Interviewer: The target is a type II toxin-antitoxin system RelE/ParE family toxin from Pinirhizobacter sp., or possibly one domain of it: MEVVWMPRAEQARSNAIEYILGDNPIAAWDQMDVIDRQLHILIQHPRAGRRGRVPGTRELVITGTPYIVVYVVESRLRQVSIVAFLHGSQAWP

The starting minibinder, 67 residues long, is: MTKEEKKAALKEKVAEARDKIVEILDDIAGELGDALGLSDKEYQKLAIEIQSPVVEAANKLNKKIDA

Computed backbone of the complex, before any changes:
Amino acid sequence: MEVVWMPRAEQARSNAIEYILGDNPIAAWDQMDVIDRQLHILIQHPRAGRRGRVPGTRELVITGTPYIVVYVVESRLRQVSIVAFLHGSQAWP
Amino acid sequence: MTKEEKKAALKEKVAEARDKIVEILDDIAGELGDALGLSDKEYQKLAIEIQSPVVEAANKLNKKIDA
């Protein structure tokens, strides 16, 4: 099982990290590390996230951050596709 | 079938059984989370706790298949 970032989700993560990087580079690094570690949960537990607001998706809260990851489990591809990266206060979809 | 083909077929069956059991447990976890008003964080913890024994059993079976 692999975790693959879709382009829009990757850009949203990059934007969020760049915002933090301008004020606190250490915090930006810590947040990137936390996000990556918690997404590894999906390798063994692809259904750890709650069933999402958009049918067919799941949502994983990144504990210790304000972020939520929206993803799809693609079992035939042995892949979890990250389709959105959200601040918890954002409207979704 | 070769020994390697038999091993691959058994691992595929293990994966299918794991996914089916997890789907059943996920349905129950969703209903329970709604009924109890669980936060997303509380729900994730519950989901992992329920699913971990099934994942661990599948991993043990895969190790036996490879032994």

Where do they meet?

Designer: Two binder helices cover the target's loop from H45 to R51 and its strand from R58 to V61, a surface rich in arginine. Every structure and outcome here is a model's prediction, untested by experiment.

Interviewer: Binder Q44, in helix 2, lies against target L60 and V61 and hydrogen-bonds to the V61 backbone. Is Q44L expected to keep, gain or lose binding?

Designer: It is likely to lose binding, and has no reliable pose. Leucine cannot make that hydrogen bond, which may be why.

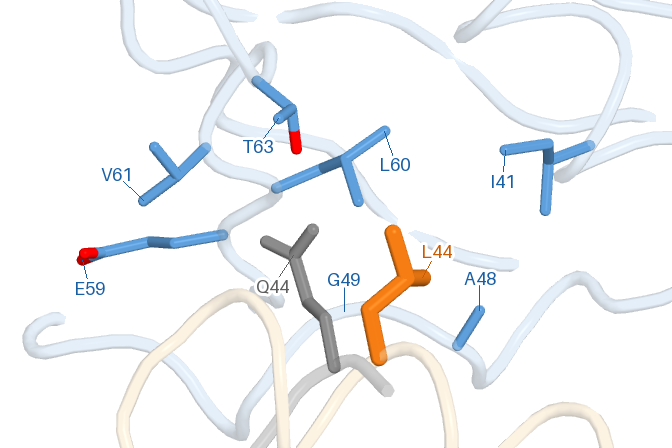
Q44L near target L60 and V61, with the old side chain gray, the new one orange and target residues blue. The close-ups each come from a single predicted structure, whose polar contacts are dashed; the text follows the consensus of the predictions, so the two can differ.

Interviewer: Binder D27, in helix 1, pairs with target R51, Y43 rests on target R50, and Q44 meets the strand. Does D27R/Y43R/Q44R hurt or help?

Designer: It hurts predicted binding badly, leaving the pose uncertain. Added arginines probably repel this positive surface.

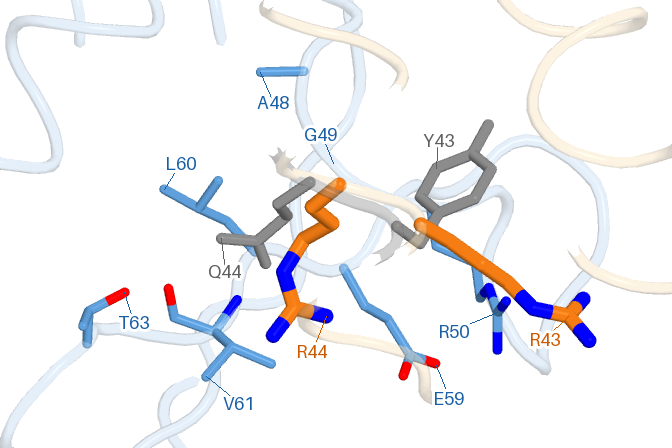
Q44R and Y43R overlaid on the starting pose, near target R50, L60 and V61.

Interviewer: Binder V55, in helix 2, grazes the target's Q44 and H45. Would V55D make binding worse or better?

Designer: Worse, in the prediction, with no dependable placement. Aspartate may be costly to shield from water here, and it forms helices poorly.

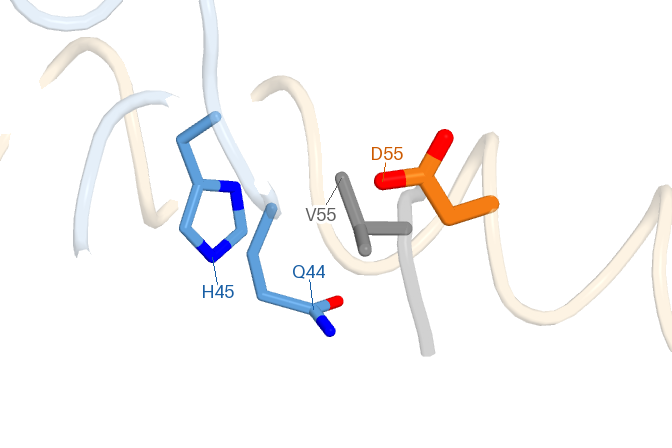
V55D beside target Q44 and H45.

Interviewer: In helix 1, binder E23 forms a salt bridge with target R47, D26 bridges target R51 and R58, and D34 has no steady partner. Would E23M/D26F/D34E lose grip?

Designer: Yes, the modelled grip loosens and the pose is unresolved. Removing those salt bridges is a plausible cause.

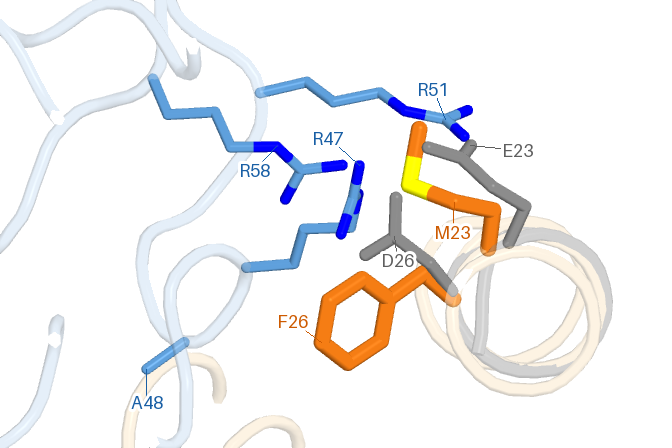
E23M and D26F overlaid on the starting pose, near target R47, R51 and R58.

Interviewer: Binder L38, in the loop, makes a backbone hydrogen bond to target R50, and S52 brushes target H45. Is complex formation favoured or disfavoured by L38Y/S52Q?

Designer: It is predicted to be disfavoured. With no trustworthy pose, contacts cannot explain why.

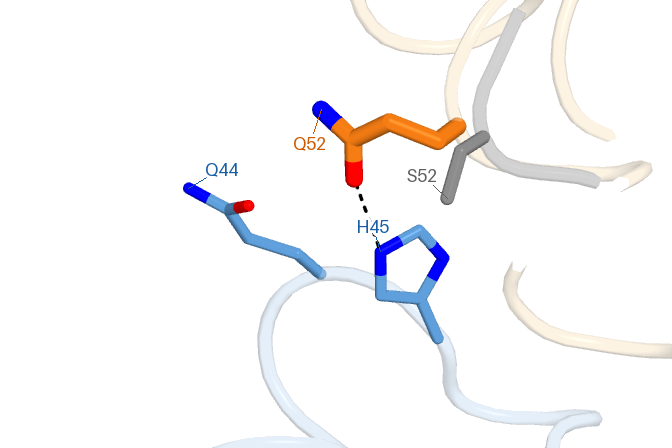
S52Q near target Q44 and H45.

Interviewer: Binder A47, in helix 2, sits against target A48. Would binding be better or worse after A47V?

Designer: Worse, the model suggests, and the docking is uncertain. Branched valine may not fit so close to the target's loop.

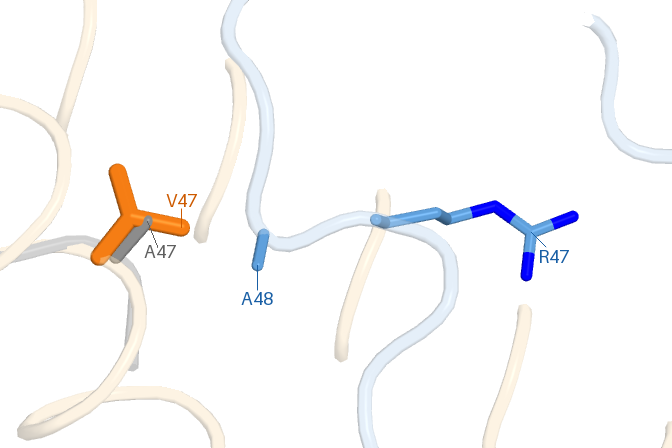
A47V facing target R47 and A48.

Interviewer: Binder Q44 holds the target's strand, while V55 skims target Q44 and H45. What is expected of Q44A/V55L?

Designer: It is likely to lose binding, with no clear pose. Alanine can neither reach nor hydrogen-bond like glutamine, though this pair cannot assign blame.

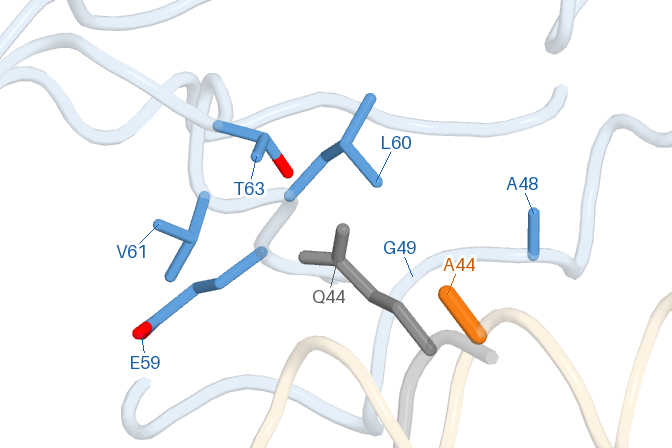
Q44A near target L60 and V61.

Interviewer: Binder Y43 leans on target R50, Q44 on the strand, and Q51 on target R47, hydrogen-bonding to its backbone. Does Y43E/Q44F/Q51Y hurt or help?

Designer: It hurts greatly in the prediction, and no pose is convincing. Several fitted contacts are disturbed together, so the cause is unclear.

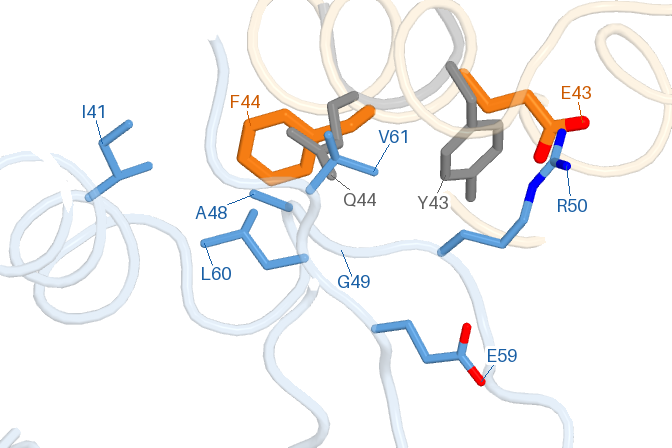
Q44F and Y43E overlaid on the starting pose, near target R50, L60 and V61.

Interviewer: Binder L38 bonds through its backbone to target R50, and Q44 bonds to target V61. Would L38W/Q44R be worse or better?

Designer: Much worse, as computed, without a reliable pose. Added bulk and positive charge may both contribute. The starting design remains the incumbent.

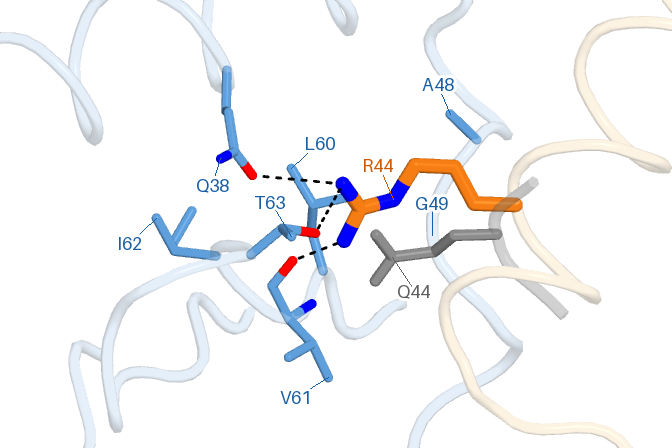
Q44R near target L60, V61 and T63.

Interviewer: Binder V22, in helix 1, touches target R47. Would V22E lose grip?

Designer: No, its predicted grip tightens, making it the incumbent. Glutamate keeps the contact and adds a salt bridge to R47, the likely benefit. Binder D26 now also touches R47, while binder R18 and D19 hydrogen-bond to the target's Q44 backbone and S75, respectively. Binder Q44 loses its hold on target V61.

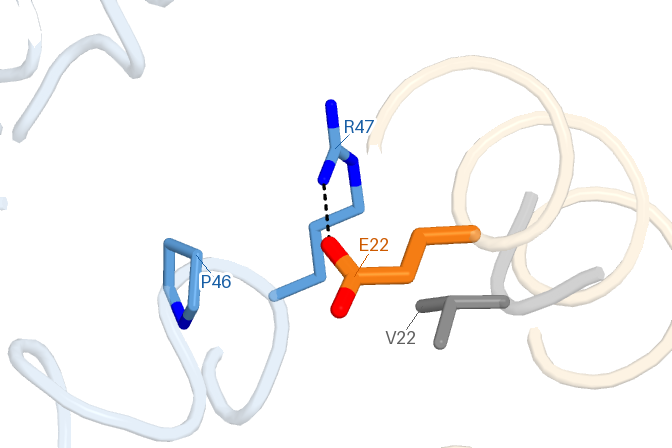
V22E beside target P46 and R47.

Interviewer: Binder Q44 now rests on target L60. Is complex formation favoured or disfavoured by Q44E?

Designer: Neither, in the model, so the incumbent stays. The similarly shaped glutamate still meets L60, and there was no V61 hydrogen bond left to lose.

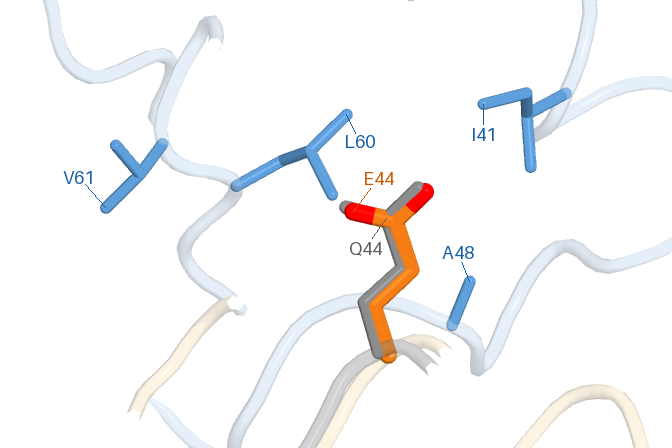
Q44E near target L60 and V61.

Interviewer: In the incumbent, binder Q51 only brushes target H45. Would binding be better or worse after Q51Y?

Designer: Neither; it is expected to be similar, and we keep glutamine. Tyrosine lies against target R47, apparently for little net gain.

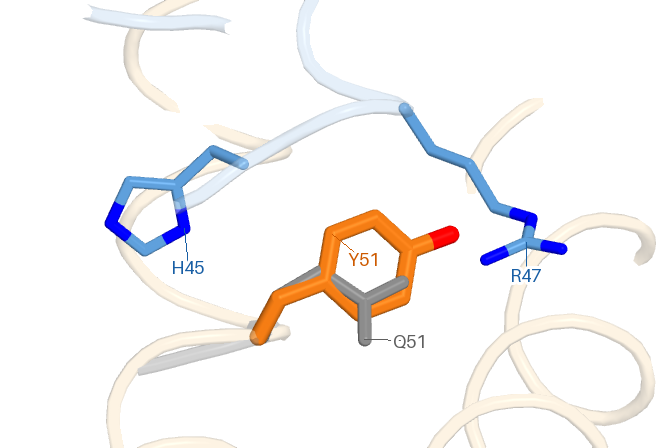
Q51Y near target H45 and R47.

Interviewer: Binder V55 still grazes target Q44 and H45. Should V55A keep, gain or lose binding?

Designer: It is predicted to keep it, and valine stays. Alanine makes no steady contact, suggesting valine's touch contributes little.

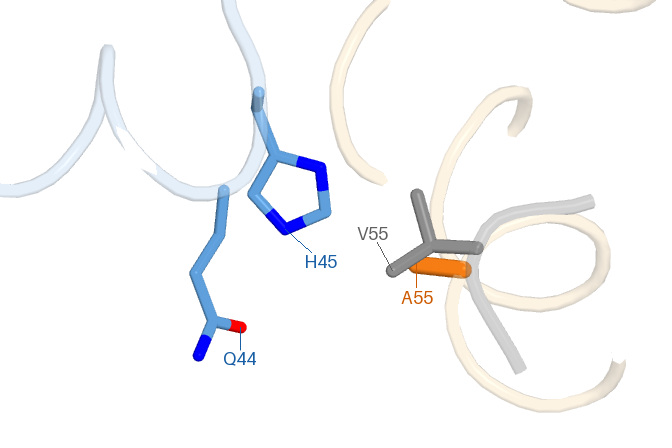
V55A opposite target Q44 and H45.

Interviewer: Binder Q44 meets target L60, and A47 meets target A48. Does Q44Y/A47G hurt or help?

Designer: It sharply hurts predicted binding, and the pose becomes doubtful. Tyrosine may crowd the strand, while glycine may weaken the helix.

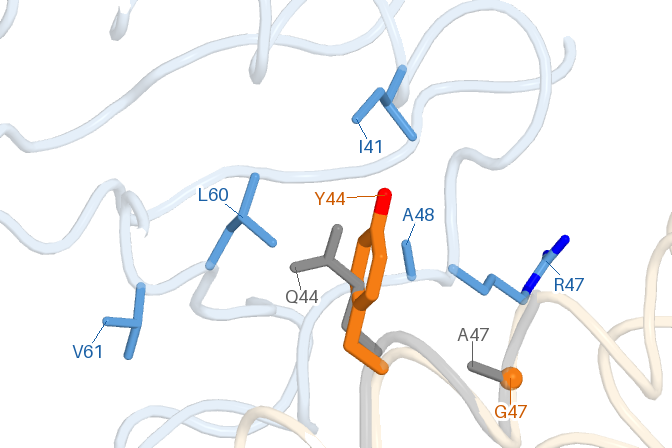
Q44Y and A47G near target A48, L60 and V61.

Interviewer: Take binder V55 again, at the fringe of target Q44 and H45. Would V55L alone be worse or better?

Designer: Better, by prediction, and it becomes the incumbent. Leucine touches the same residues just as lightly, so contacts don't explain the gain. It may steady the helix, although alanine also favours helices and brought no gain.

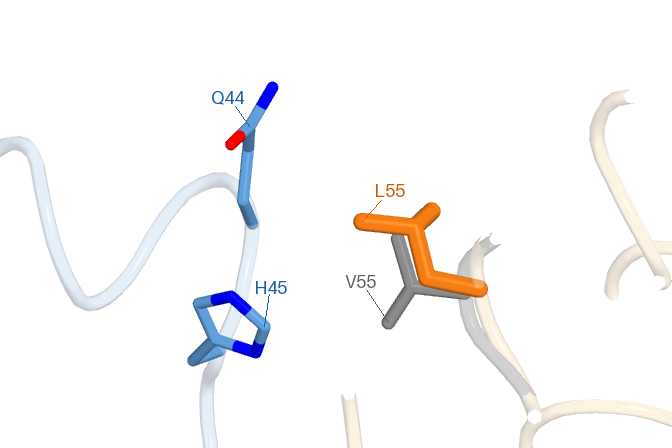
V55L beside target Q44 and H45.

Interviewer: Binder E22 pairs with target R47, while D40, in helix 2, pairs with target R50 and touches V61. Would E22D/D40G lose grip?

Designer: No, the computed grip tightens, and both changes are carried forward. Surprisingly, both new residues make only glancing contact. Binder E23 also loses its bridge to R47, and binder S39 its backbone bond to R50. However, binder Q44 settles against target L60 and V61 and regains its hydrogen bond. That closer fit may outweigh the losses.

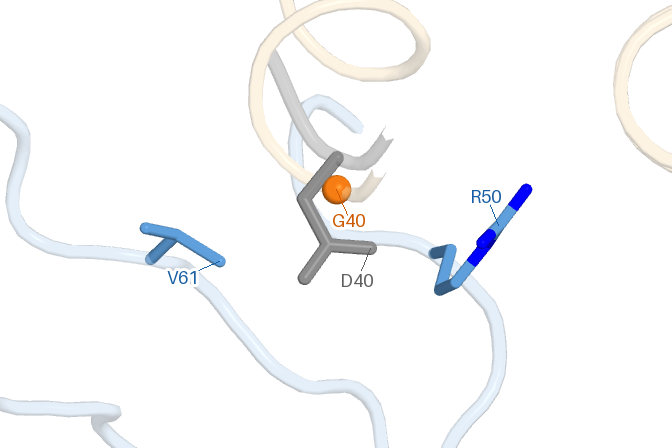
D40G near target R50 and V61.

Interviewer: Binder E16 and G30, in helix 1, and A57, in helix 2, have no steady target contacts. Is complex formation favoured or disfavoured by E16D/G30H/A57L?

Designer: Favoured, in the prediction, so this candidate becomes the incumbent. D16 forms a salt bridge with target R78, H30 lies against target R51, and L57 has no steady partner. The wider footprint may help, but no single change can take the credit.

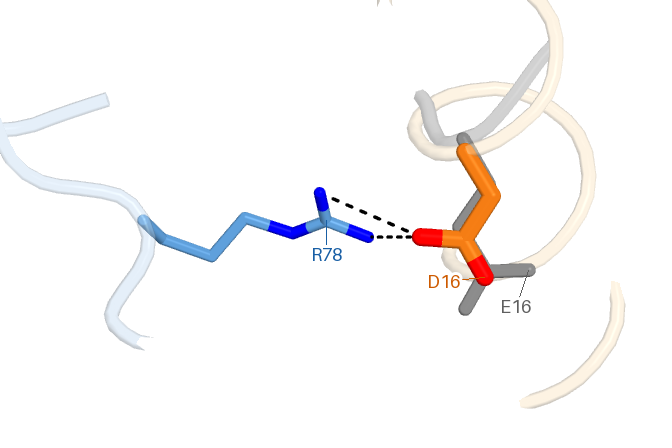
E16D beside target R78.

Interviewer: Binder E12 pairs with target R78, A47 touches target A48, and I48 nestles against target I41, H45 and A48. Would binding be better or worse after E12F/A47Q/I48T?

Designer: Far worse, the model indicates. F12 touches R78, but neither it nor binder D16 forms a salt bridge there, and T48 retains only H45. Binder Q47 contacts target R47 and A48 and bonds to the R47 backbone, while binder D34 gains a bridge to target R50. These gains apparently cannot offset the lost charge pairing and hydrophobic contact.

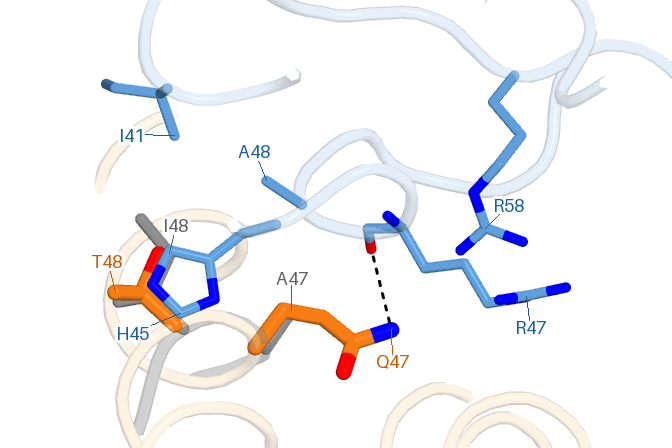
I48T and A47Q near target I41, H45, R47 and A48.

Interviewer: Which design comes out best?

Designer: The incumbent, E16D/V22D/G30H/D40G/V55L/A57L relative to the start. It has a confidently modelled interface and is predicted to bind far better than the original: MTKEEKKAALKEKVADARDKIDEILDDIAHELGDALGLSGKEYQKLAIEIQSPVLELANKLNKKIDA

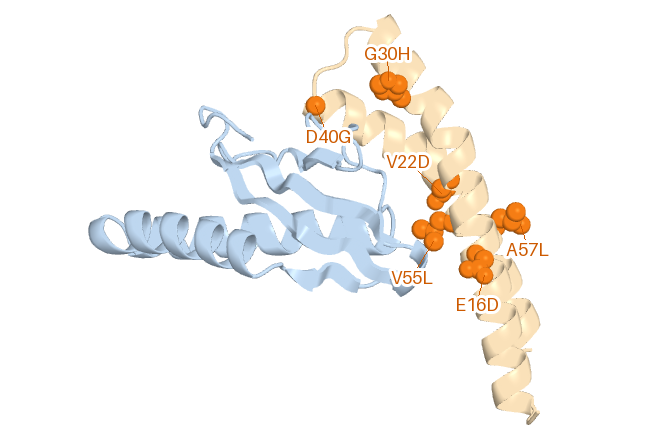
The final complex, with the target pale blue, the binder pale orange and changed side chains as orange spheres.

Interviewer: What does this target want from a binder?

Designer: The predictions favour an acidic helix 1, with binder E12 and D16 facing target R78, D19 facing R47, and D26 and D27 facing R51, with D26 also reaching R58. Binder H30 lies against R51 too. Yet not every salt bridge is needed, as positions 22 and 40 show.

In helix 2, they favour glutamine at 44 against the target's strand, with glutamate tolerated in one background. Small alanine suits 47, and leucine suits 55. The best design also keeps Y43 against target R50, hydrophobic I48 against target I41, H45 and A48, and Q51 along the loop.

They argue against leucine at 44, valine at 47 and aspartate at 55. Adding arginines, putting aromatics at 44 and stripping helix 1 of its paired acids also look unfavourable, though that evidence comes only from combined changes.